The target was proteasome assembly chaperone 3 from Laurasiatheria, possibly a single domain of it, with the sequence: MEGKPLLTSKQKTEVVCGVPTQVVCTSFNSHILVVVTQFGKMGTLVSLEPSTVAGDISKPVLTTKVLLGQDEPLIHVFAKNLVTFVSQEAGNRAVLLALAVKDRSVEGLKALKEVIQSCQVQ

The starting binder was a nanobody (VHH) of 118 residues: QVQLVESGGGMVQPGGSLRLSCAASGFTISEALMSWVRRAPGKGPEWVSTIIAAINQINYADSVKGRFTISRDNAKNTLYLQMNSLKPEDTALYYCAAVLLSNLRLHWGQGTQVTVSS

The site lay mainly on target strands bearing nonpolar side chains such as F28, L45 and L67, together with a loop running from F39 to M42. The nanobody met it with all three complementarity-determining regions (CDRs) and part of its framework. Residues are numbered sequentially along each chain, not by an antibody scheme.

All structures and binding outcomes here came from computation, and none was measured. Each variant was made from, and compared with, the parent sequence, meaning the best design up to that point.

## Variant 1: L104Y

In CDR3, L104 rested against target H31 and L96. Its replacement with tyrosine was evaluated and was predicted to hurt binding greatly. The variant could not be placed reliably on the target, so no contacts were available to explain the loss. One possibility was that the polar hydroxyl of tyrosine was poorly accommodated there. Leucine was retained.

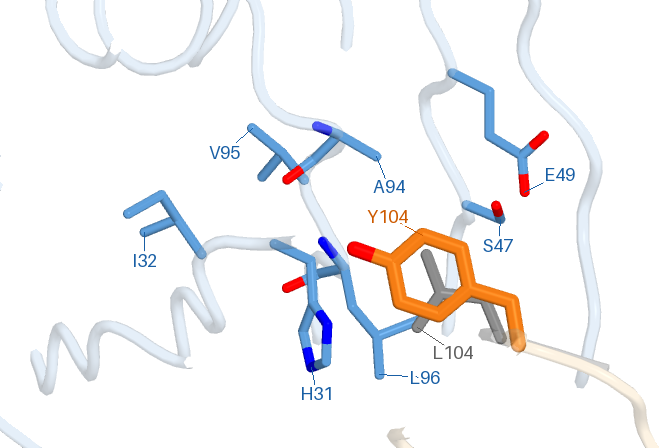
Binder mutation L104Y, with the old side chain in gray, the new one in orange, and target residues including H31, S47 and L96 in blue. Each close-up shows one of several predicted models, with close polar atoms joined by dashes; the text follows the consensus of the predictions, so the two can differ.

## Variant 2: N59Y

N59 in CDR2 lay against target G40, K41 and M42 and hydrogen-bonded to the G40 backbone. With tyrosine in its place, the model indicated improved binding. Y59 gave up that hydrogen bond but still touched all three loop residues, and it also reached target V35 and T37. The ring probably helped by covering the surface between loop and strand. N59Y was carried forward.

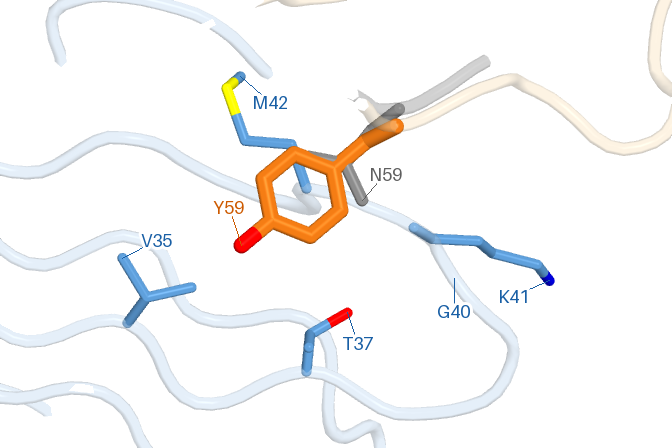
Binder mutation N59Y beside target V35, T37, G40, K41 and M42.

## Variant 3: A54W

A54, a small CDR2 residue touching target F28, was enlarged to tryptophan. This yielded a binder expected to grip the target less firmly than the parent sequence did. W54 contacted target T26, F28 and L33, and binder V99 gained target L96, but binder I55 moved from target T26 and L33 to V24. The bulky indole may have won its contacts by displacing a well-placed neighbor. Alanine was kept.

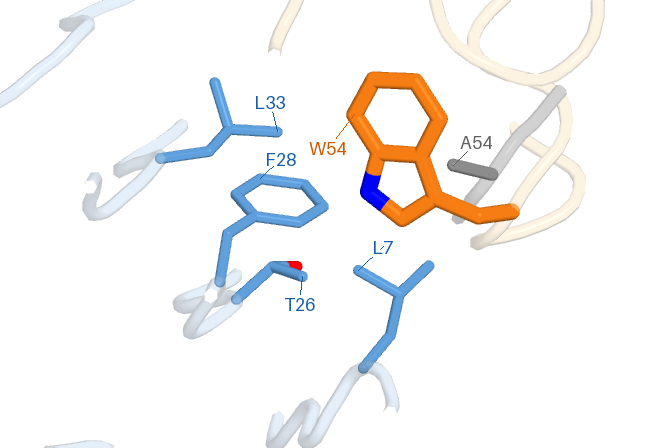
Binder mutation A54W with target L7, T26, F28 and L33.

## Variant 4: V99I

V99 in CDR3 sat against target L45 and L67, and mutation to isoleucine added a single carbon. The predicted effect on binding was strongly negative. I99 touched the same two leucines, so the contacts did not account for the result. The space may have fitted valine too closely to admit anything larger, and the mutation was dropped.

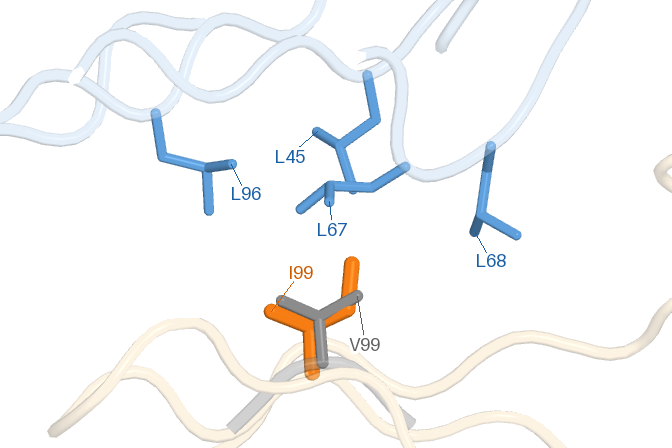
Binder mutation V99I near target L45, L67, L68 and L96.

## Variant 5: V99K

The same valine, next to target L45 and L67, was changed to lysine. The computed result was much poorer binding, and no dependable structure of the complex emerged. A long, charged side chain was presumably ill-suited to these leucines, which could not compensate it for lost water. Valine stayed.

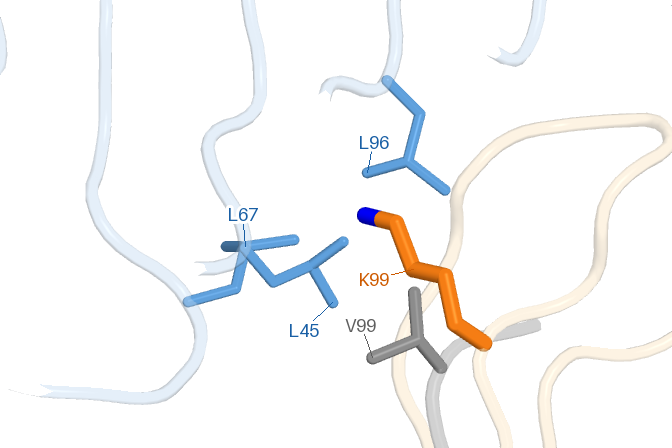
Binder mutation V99K with target L45, L67 and L96.

## Variant 6: Y59Q

Binder Y59, which spanned target V35, T37 and G40 to M42, was replaced by glutamine. This left the nanobody a far weaker binder in the prediction. Its position on the target was uncertain, but a flexible amide seemed unlikely to reproduce the broad packing face of the ring. The parent sequence kept tyrosine.

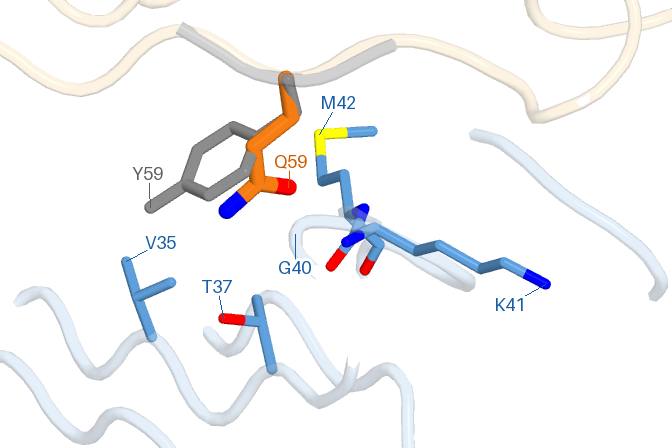
Binder mutation Y59Q beside target V35, T37 and G40 to M42.

## Variant 7: L101Y

L101 in CDR3 touched target F28 and H31, and its backbone hydrogen-bonded to H31. Tyrosine was evaluated here and hurt predicted binding. Y101 preserved these interactions and added a backbone hydrogen bond to target S30. Elsewhere, however, binder L33 lost target M42 and binder I55 lost target L33. The larger residue may have shifted the nanobody enough to loosen its other loops. It was not adopted.

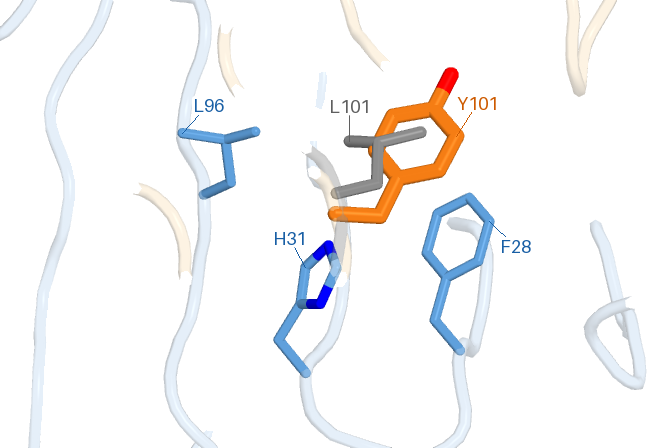
Binder mutation L101Y near target F28, H31 and L96.

## Variant 8: I55Y

I55 in CDR2 lay on target T26 and L33. For its mutation to tyrosine, the model reported impaired binding. Y55 kept target T26 and reached S9 but no longer met L33, while binder W47 parted from target K41. Trading a leucine contact for one with a small polar serine probably gave poorer hydrophobic packing. Isoleucine remained.

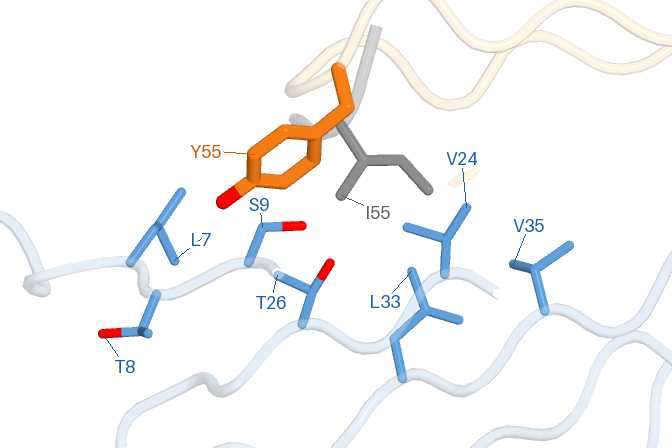
Binder mutation I55Y among target residues including S9, V24, T26 and L33.

## Variant 9: T50I

T50 in CDR2, which contacted target M42, was changed to isoleucine. The resulting binder was predicted to hold the target much less firmly. I50 still touched M42, but binder L33, W47 and L106 lost their contacts with target M42, K41 and L68, respectively. Several binder side chains converged on the methionine, and extra bulk may have disturbed their shared fit. Threonine was retained.

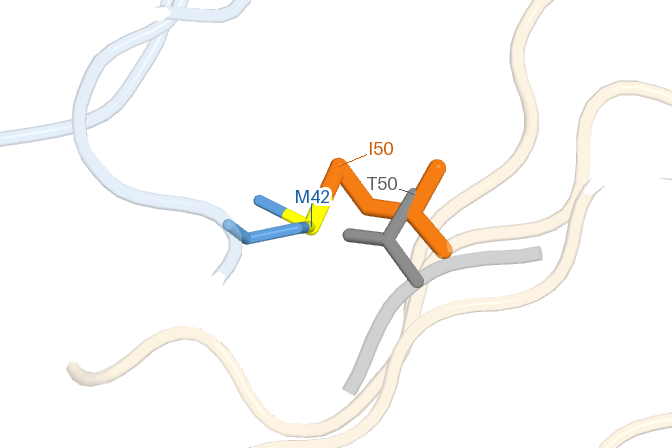
Binder mutation T50I next to target M42.

## Variant 10: V99F

Phenylalanine was substituted for binder V99, the partner of target L45 and L67. The computed outlook for binding was negative. F99 touched target L67 and L96 but not L45, and binder I55, L104 and L106 lost target L33, L96 and L67, respectively. Since isoleucine, lysine and phenylalanine had all fared worse, the position appeared to need compactness as well as nonpolar character. Valine again stayed.

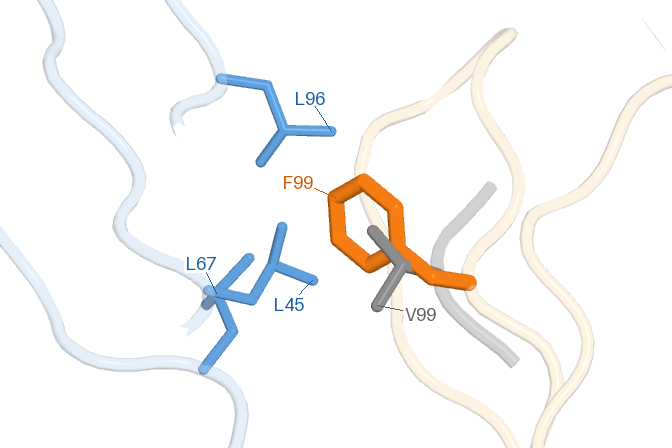
Binder mutation V99F with target L45, L67 and L96.

## Variant 11: Q57L

Q57 in CDR2, which only grazed target Q11 and Q22, was replaced by leucine. The net prediction was improved binding. L57 settled against target V24, and binder Y59 gained a hydrogen bond to target Q22, although binder I55 lost target L33. A little-used polar residue had apparently become a useful hydrophobic contact, perhaps also clearing the way for tyrosine to reach Q22. Q57L joined N59Y in the parent sequence.

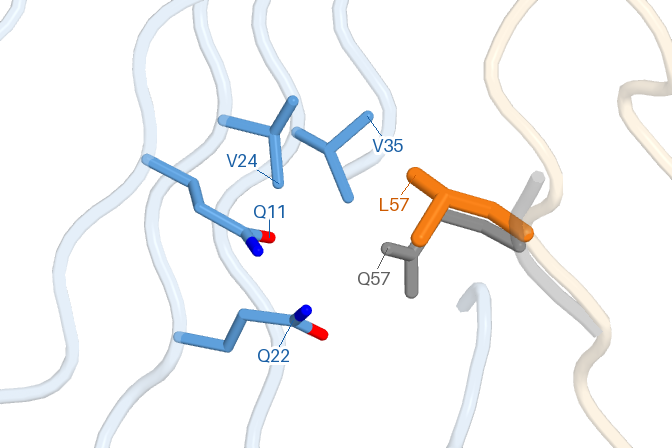
Binder mutation Q57L near target Q11, Q22, V24 and V35.

## Variant 12: Y59N

Binder Y59 now hydrogen-bonded to target Q22 and touched V35 and G40 to M42. Restoring the original asparagine made the nanobody a much weaker binder in the model. N59 held the loop and bonded to the target K41 backbone, but reached neither Q22 nor V35. Also lost were the packing of binder L57 on target V24, the hydrogen bond from binder K65 to the target F39 backbone, and a salt bridge between binder R105 and target E49. Tyrosine seemed to support contacts beyond its own, and it was kept.

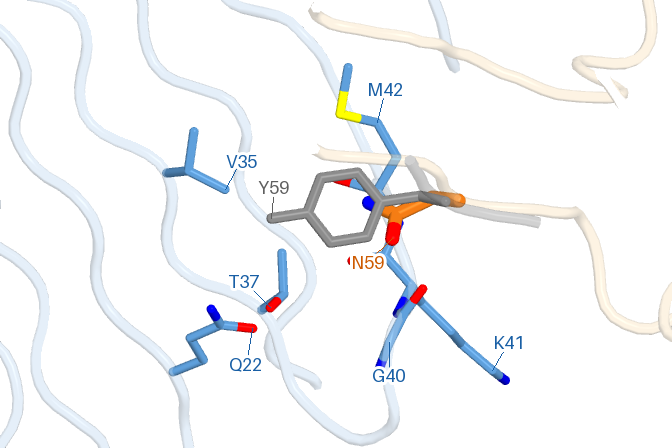
Binder mutation Y59N with target Q22, V35, T37 and G40 to M42.

## Variant 13: I52F

I52 in CDR2 rested on target L33. Phenylalanine, when evaluated there, neither helped nor hurt predicted binding appreciably. F52 touched target F28 as well as L33, and binder V99 gained target L96. In exchange, binder L101 stopped packing against target H31, and binder S102 lost its backbone hydrogen bond to target S30. Gains and losses plausibly cancelled, and the parent sequence was unchanged.

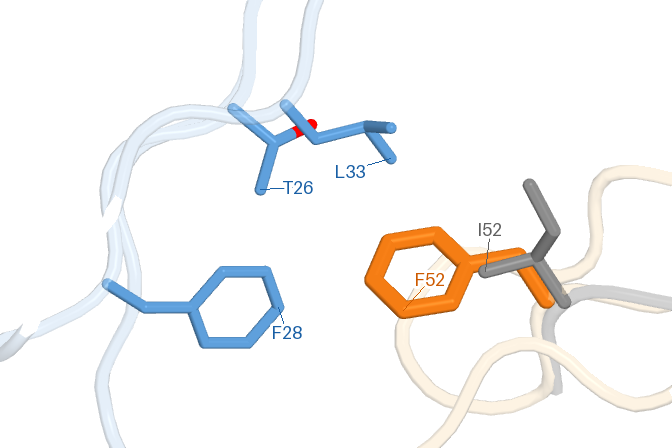
Binder mutation I52F beside target T26, F28 and L33.

## Variant 14: L33W

The binder's own L33, in CDR1, contacted target L45. With tryptophan at this position, the model indicated severely impaired binding. It gave no trustworthy arrangement of the two proteins, so the cause remained uncertain. The indole may have been too large for a patch already shared with binder V99. The mutation was discarded.

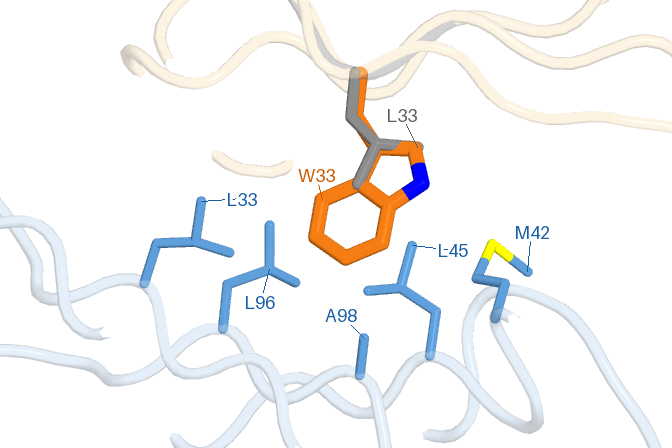
Binder mutation L33W among target L33, M42, L45, L96 and A98.

## Variant 15: Y59Q

Glutamine again replaced binder Y59, this time with L57 present and the tyrosine engaging target Q22, V35 and G40 to M42. The variant was expected to grip far less firmly than the parent sequence. Q59 stayed on the loop and hydrogen-bonded to the target M42 backbone, but lacked the Q22 and V35 contacts. Binder L57 slid from target V24 to V35, binder L101 lost its packing on target H31, and the binder R105 salt bridge to target E49 disappeared. A new hydrogen bond apparently could not substitute for the ring, which was retained.

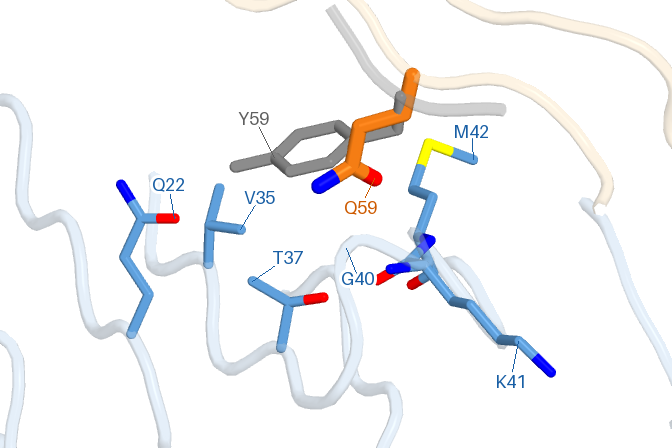
Binder mutation Y59Q near target Q22, V35, T37 and G40 to M42.

## Variant 16: Y59R

Arginine was then put in place of binder Y59, with its contacts to target Q22, V35 and the loop. The modelled outlook was strongly unfavorable. R59 preserved both the Q22 hydrogen bond and the loop contacts, yet it missed target V35, and binder L57 again left target V24. This suggested that aromatic packing across the strand surface mattered beyond the hydrogen bond, although the added charge may also have been costly. Y59 remained.

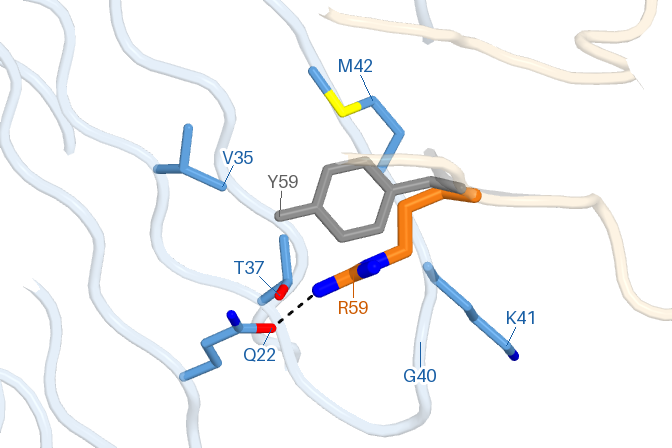
Binder mutation Y59R beside target Q22, V35, T37 and G40 to M42.

## Variant 17: L104F

L104 in CDR3, still lying against target H31 and L96, was mutated to phenylalanine. The computed result was improved binding. F104 kept both partners and added target S47, A94 and V95. Nearby, the backbone of binder S102 switched its hydrogen bond from target S30 to H31, while binder L101 let go of H31.

The ring probably filled this region more completely than leucine had. Tyrosine differs only by a hydroxyl, which made that group the likely cause of its poor result, although it had been tested in an earlier parent sequence. L104F was carried forward.

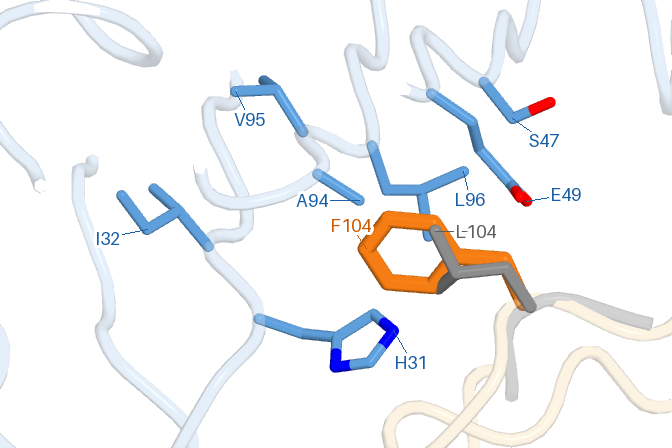
Binder mutation L104F among target residues including H31, S47, A94, V95 and L96.

## Variant 18: S102G

S102 in CDR3 hydrogen-bonded through its backbone to target H31. Mutation to glycine left the nanobody about as good a binder in the prediction. G102 made the same bond, suggesting that the serine side chain contributed little. The parent sequence kept serine.

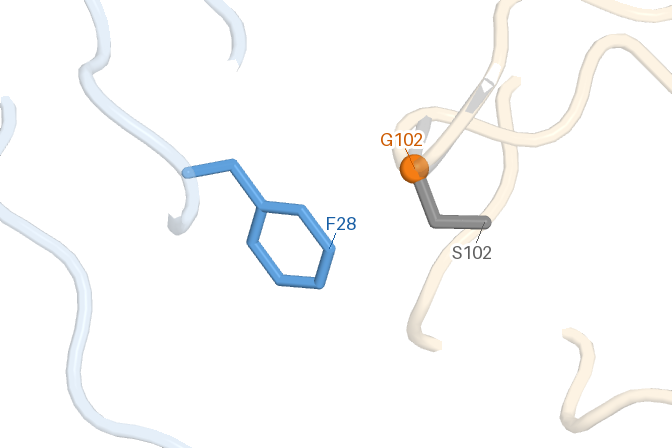
Binder mutation S102G shown with target F28.

## The resulting design

The best design combined N59Y, Q57L and L104F in the sequence: QVQLVESGGGMVQPGGSLRLSCAASGFTISEALMSWVRRAPGKGPEWVSTIIAAINLIYYADSVKGRFTISRDNAKNTLYLQMNSLKPEDTALYYCAAVLLSNFRLHWGQGTQVTVSS

It was predicted to bind far better than the starting nanobody, and its interface was modelled with confidence.

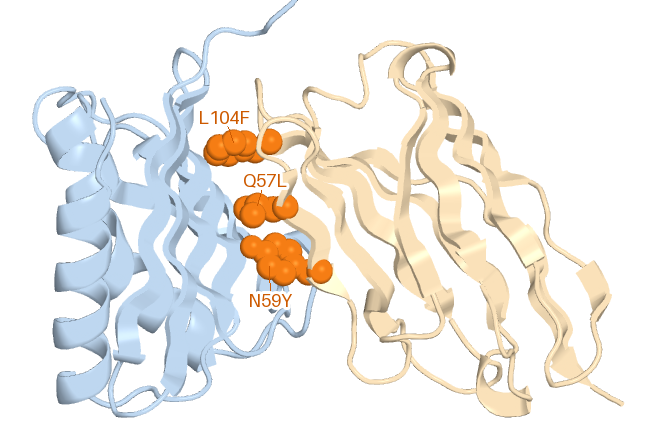
The whole final complex, with the target in pale blue, the binder in pale orange, and the side chains changed by N59Y, Q57L and L104F as orange spheres.

For this target, the predictions favored extending nonpolar contact where there appeared to be room. Binder position 59 did best with tyrosine, which linked target Q22 and V35 to the G40 to M42 loop, and did poorly with asparagine, glutamine or arginine. Position 57 benefited from leucine against target V24. Position 104 favored phenylalanine against target A94 to L96, whereas tyrosine was a residue to avoid.

Around target M42, L45 and L67, the predictions favored the modest side chains already present at binder L33, T50 and V99, and penalized every larger replacement tried. They also preferred binder A54, I55 and L101 to the aromatics tested there, whose new contacts came with losses elsewhere. Positions 52 and 102 tolerated phenylalanine and glycine, respectively, without benefit. Overall, the modelled site rewarded a binder with Y59, L57 and F104 and no added bulk at positions 33, 50 and 99.